The target is a DUF861 domain-containing protein from Pseudomonadota.

Target sequence: MIPFKLDMDRVPLDDWGTPEDIGAQSLGPAPRVAGKILFGTLDSPVSGGLYAATRGRYRVTYPFDEHATLLDGQLALTDEDNGRTVVYGPGDSWIIAAGSTIVWDIRSEGVRKSYLAVSPGAKAA

Starting binder sequence: MSEELREEIEELREILEEMKKGNAKPKKYVIGGKEFTIKNKSSPWAFELLRFFLRELEEEEKRR

Binding has not been measured; every structure and outcome here is a computational prediction.

Round 1 makes the binder changes S42D, W45L, F47I and E48D. S42 grazes the target, W45 rests against target W16, Y51, P63, F64, K113 and Y115, F47 meets target L42 and D43, and E48 hydrogen-bonds to target S119. Predicted binding shows a loss relative to the parent sequence, here the starting binder. No reliable pose emerges, so the cause is unclear.

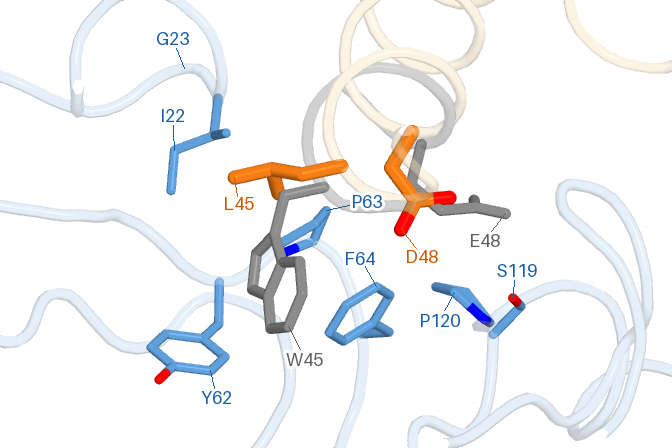
W45L and E48D overlaid on the parent pose near target P63, F64 and S119, with old side chains gray, new ones orange and target residues blue. Dashes in these pictures mark polar contacts in a single prediction; the discussion ignores those that don't recur across predictions.

Round 2 pairs K20A with W45M. K20, on the first helix, forms a salt bridge with target D43, while W45, on the second, contacts the target's aromatic patch. In this model, the binder appears no better or worse at binding, and the parent stays. A20 still touches D43 and M45 settles against target V60, Y62, P63 and F64, suggesting that flexible methionine can stand in for the large ring.

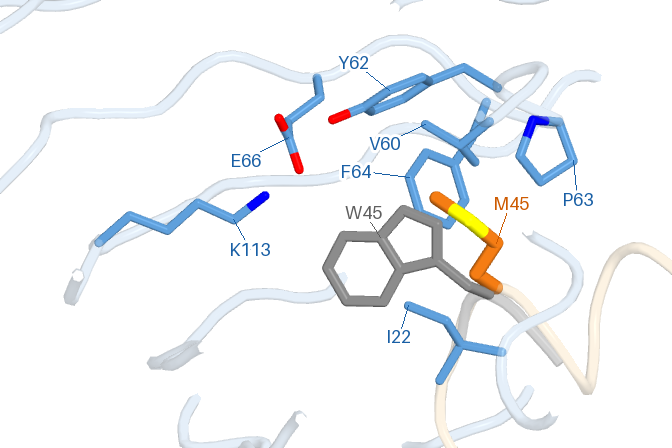
W45M beside target V60, Y62, P63 and F64.

Round 3 combines K39R, A46L, E48A and L49Q. K39 pairs with target D21, A46 brushes target D21 and I22, E48 bonds to target S119, and L49 lies on target G23 and P63. The variant is predicted to match the parent sequence and is not kept. Q49 adds a hydrogen bond to the backbone of target T61, perhaps offsetting the lost S119 bond.

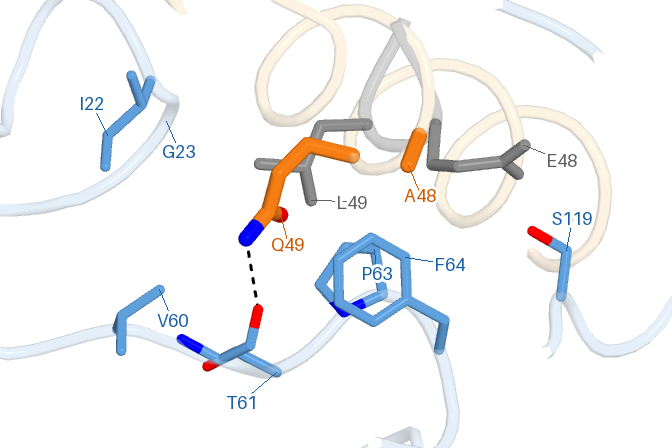
L49Q and E48A near target T61, P63 and S119.

Round 4 tries K20E and S43Y, where K20 pairs with target D43 and loop residue S43 rests on target W16. The computed result is weaker binding than the parent's. No dependable pose is found, but glutamate could repel D43, and tyrosine may crowd W16.

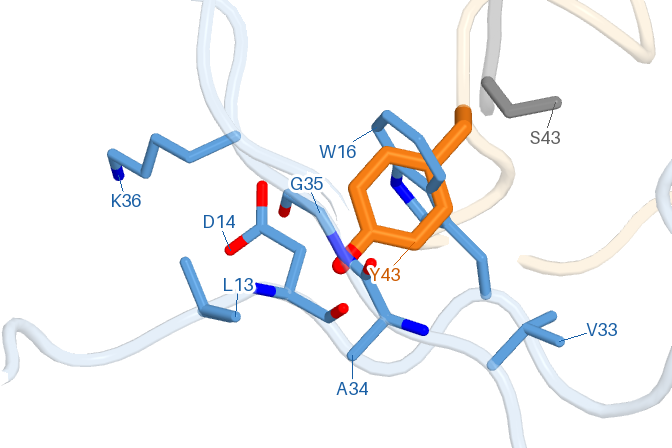
S43Y overlaid on the parent pose near target D14, W16 and V33.

Round 5 introduces S43W and W45I, both at residues touching target W16. In this model, the pair appears to leave the binder worse at binding. Its placement is uncertain; tryptophan may overfill the serine's space, or branched isoleucine may fit poorly where methionine is tolerated.

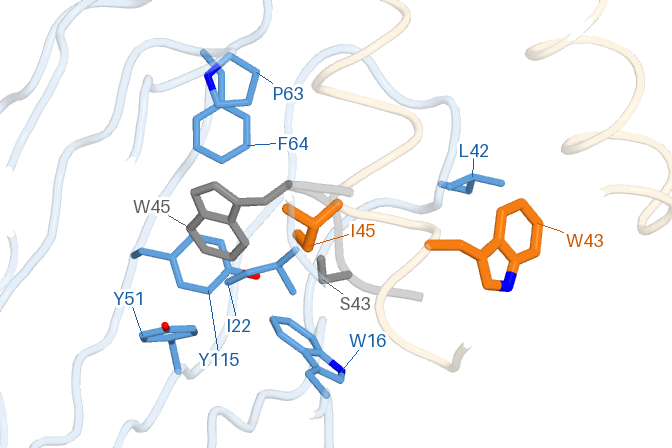
W45I and S43W near target W16, F64 and Y115.

Round 6 couples S42I with S43W. S42 only skims target W16 and L42, while S43 leans on W16. Versus the parent sequence, this is probably the weaker binder in the model. It finds no settled pose, and a recurring loss with large rings at binder position 43 hints at limited room there.

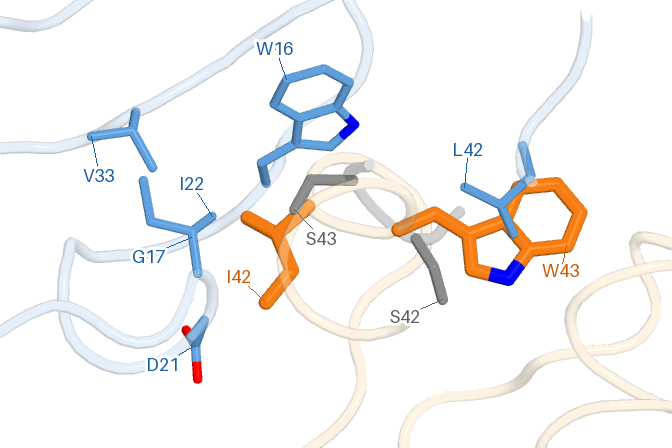
S43W and S42I overlaid on the parent pose near target W16, I22 and L42.

Round 7 makes T37S, K41G, A46R and F47D. T37 and A46 graze target D21, K41 touches target D14, and F47 covers target L42 and D43. Predicted binding falls relative to the parent. The new contacts cannot be read reliably, though aspartate plausibly suits neither nonpolar L42 nor acidic D43.

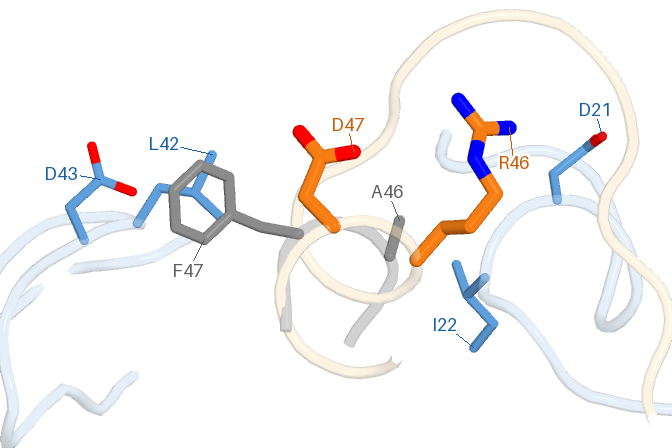
A46R and F47D near target D21, I22, L42 and D43.

Round 8 tests K20R, K39Q, K41I and P44Y. The lysines meet target D43, D21 and D14 respectively, and P44 nestles against target W16, I37 and F64. In this model, the changes appear to weaken binding. No trustworthy pose results; glutamine cannot keep the D21 salt bridge, and tyrosine may be too bulky for the proline's site.

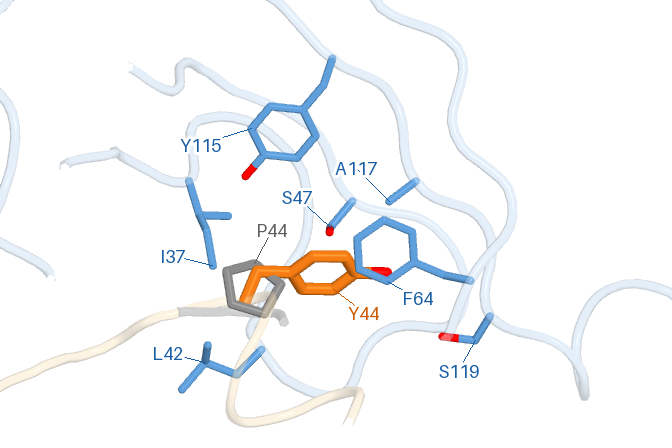
P44Y near target I37, L42, F64 and Y115.

Round 9 brings K39N, S42A, P44L and A46L. K39 pairs with target D21 and P44 sits against target W16, I37 and F64, whereas S42 and A46 hardly reach the target. The variant is expected to bind more weakly than the parent sequence. Its pose is unresolved, but as in round 8, losing the charge at 39 or the proline may be responsible.

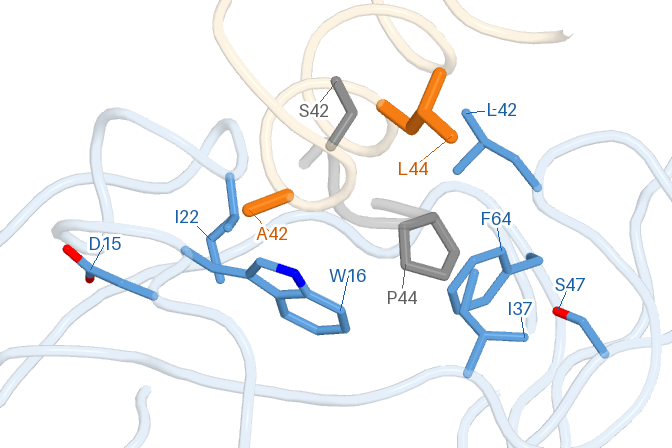
P44L and S42A overlaid on the parent pose near target W16, I37 and F64.

Round 10 joins T37N with A46L. T37, on a strand, barely reaches target D21, and A46 skims target D21 and I22. The computed result is a gain in binding, and the variant becomes the parent sequence. N37 hydrogen-bonds to D21, L46 packs against I22, and binder P44 picks up target L42. Both longer side chains seem to close gaps, although neither is tested alone.

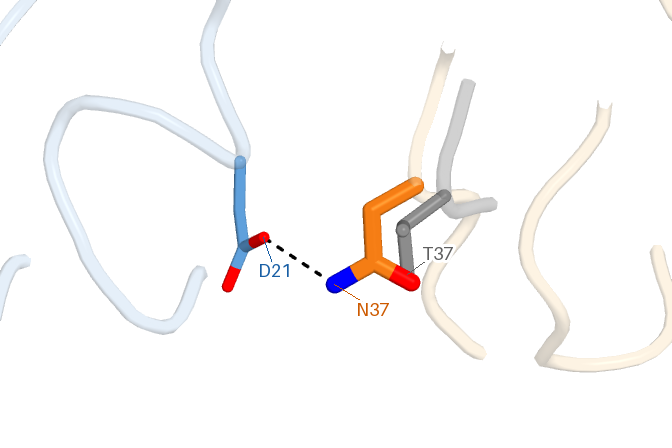
T37N beside target D21.

Round 11 applies K39R, W45M, E48A and L49H. K39 pairs with target D21, W45 lies on the aromatic patch, E48 bonds to target S119, and L49 now only brushes target G23 and P63. In this model, the binder appears better at binding, and all four changes carry forward. R39 forms salt bridges with target D15 and D21 and bonds to the D15 backbone, despite the like charge of target R32 nearby. M45 and A48 share target P63 and F64, while H49 bonds to the backbone of target T61. The broader polar network may explain the gain.

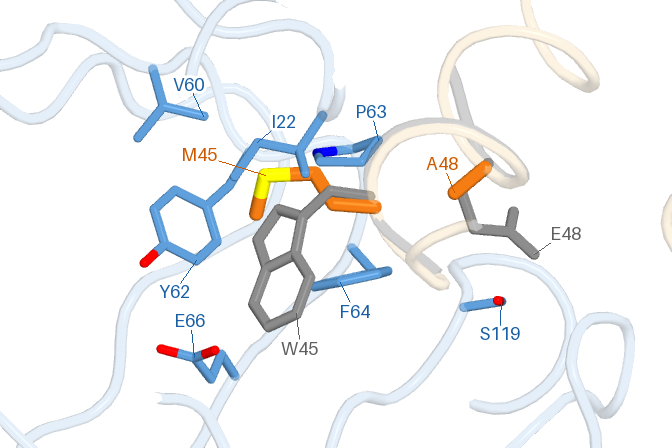
W45M and E48A near target V60, Y62, P63, F64 and S119.

Round 12 makes F47D and R51L. F47 rests on target L42 and D43, and R51 grazes D43. Versus the parent sequence, the variant is predicted to be a far weaker binder and is dropped. No credible pose remains. As in round 7, the likely fault is an acid beside D43 in place of a ring, though R51L may contribute.

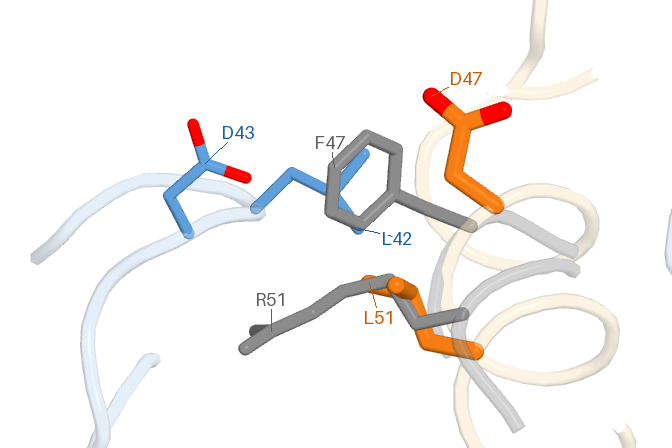
F47D and R51L near target L42 and D43.

Round 13 tries K20A and S42P. K20 holds its salt bridge to target D43, and S42 lightly touches target W16 and L42. Predicted binding shows a gain, making this the new parent. A20 still contacts D43, P42 stays peripheral, and the backbone of binder K41 gains a hydrogen bond to W16. Proline may stiffen the loop in a useful shape, but its effect is not isolated.

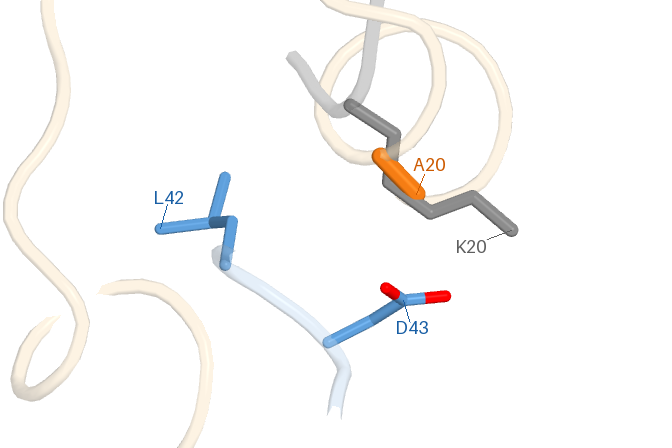
K20A beside target L42 and D43.

Round 14 introduces A20H and R39Y. A20 touches target D43, while R39 bridges target D15 and D21. In this model, the pair appears to leave the binder far worse at binding, so the parent stays. H20 hydrogen-bonds to D43 and Y39 to D21, but the arginine's salt bridges and backbone bond are gone. Neutral hydrogen bonds seem a poor substitute for positive charge between those aspartates, though H20 could share the blame.

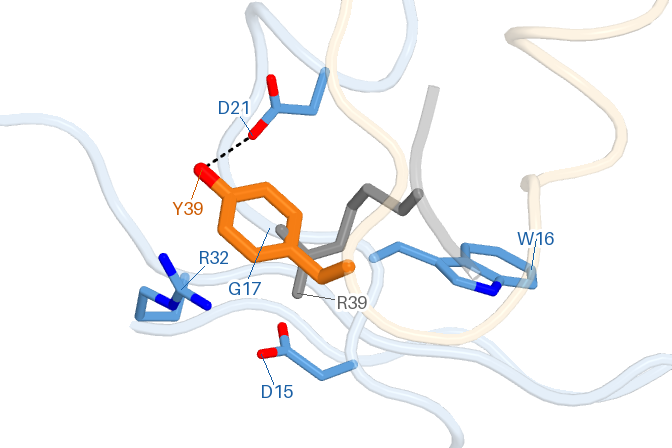
R39Y among target D15, W16, G17, D21 and R32.

Round 15 combines F47Y and F52V. F47 lies against target L42 and D43, and F52 has no lasting target contact. The variant is predicted to be the stronger binder and replaces the parent sequence. Y47 keeps the same partners, V52 skims target P63, and binder M45 gains target I22. Tyrosine may suit this partly polar surface, or the smaller valine may let the helix settle.

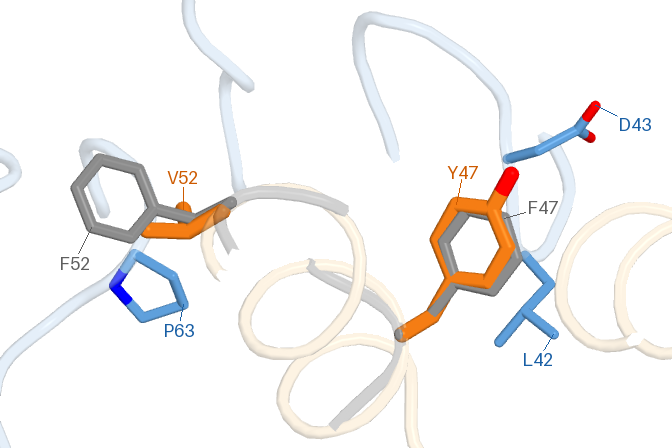
F47Y and F52V near target L42, D43 and P63.

Round 16 makes R55L and K62A, at second-helix residues that do not consistently touch the target. The computed result is parity with the parent, which is retained. Neither replacement engages the target, which probably explains the indifference.

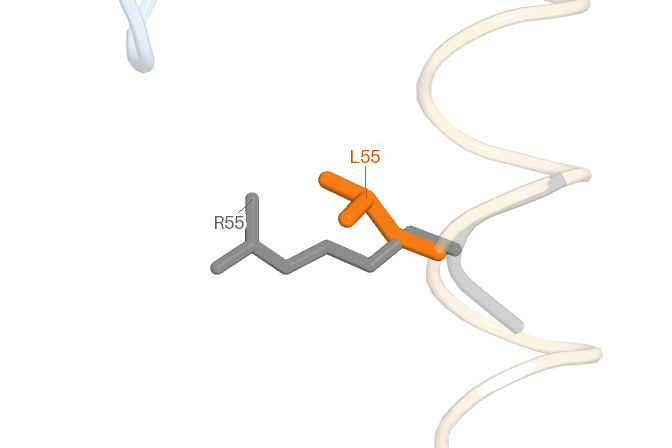
R55L, with no target residue near enough to draw.

Round 17 tests M1S, N40K, K41I and K62A. Only K41 steadily meets the target, touching its D14, bonding through the backbone to its W16, and lying near its positive K36. In this model, the changes appear to improve binding, and all are kept. I41 retains the D14 contact but not the W16 bond. Relief of repulsion from K36 may help, though the contacts do not clearly explain the gain.

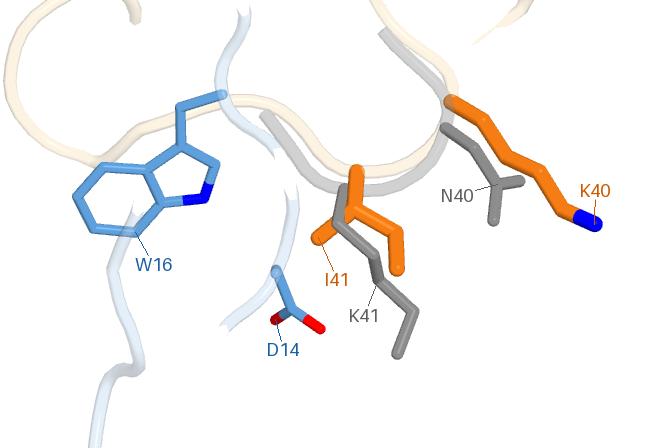
K41I and N40K near target D14 and W16.

Round 18 applies I41K, Y47F, H49D and R55E. I41 touches target D14, Y47 covers target L42 and D43, H49 bonds to the backbone of target G23 and T61, and R55 grazes target P120 and G121. The variant is predicted to bind about as well as the parent sequence, which stays. K41 forms a salt bridge with D14, possibly offsetting its renewed closeness to target K36 and the backbone bonds that D49 lacks.

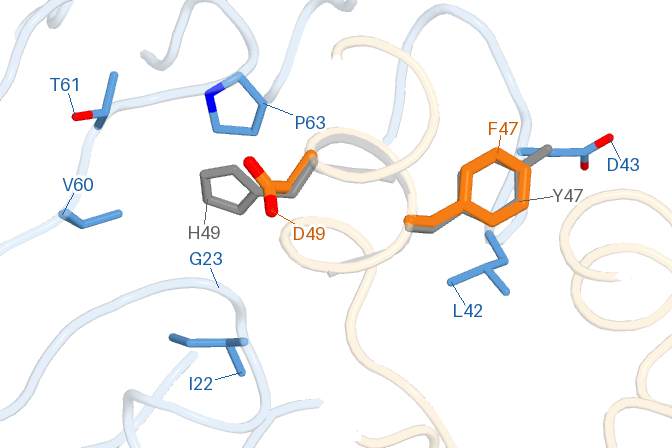
H49D and Y47F near target G23, L42, D43, T61 and P63.

The best design comes from round 17 and is predicted to bind far better than the start, with a confidently modelled interface.

Final binder sequence: SSEELREEIEELREILEEMAKGNAKPKKYVIGGKEFNIRKIPSPMLYAHLRVFLRELEEEEARR

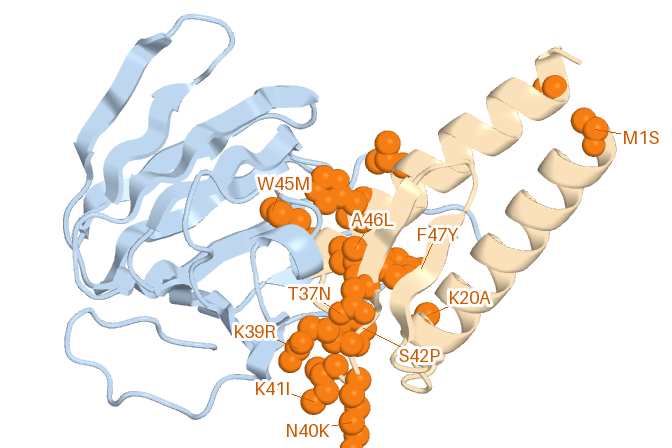
The whole final complex, with the target pale blue, the binder pale orange and side chains that differ from the start as orange spheres.

The predictions favor an interface carried by binder positions 37 to 49, although changes always come in groups, so individual preferences are inferred. On the polar side, they favor arginine at 39 between target D15 and D21, asparagine at 37 bonding to D21, and, less strictly, histidine at 49 reaching the backbone of target G23 and T61. For packing, they favor a small residue at 43 and proline at 44 against target W16, methionine at 45 and alanine at 48 on target P63 and F64, leucine at 46 on target I22, and an aromatic ring at 47 over target L42 and D43. Alanine at 20, isoleucine at 41 and proline at 42 fit alongside these. The predictions argue against large rings at 43, bulkier replacements for P44, loss of the positive charge at 39, and acids at 20 or 47 facing target D43.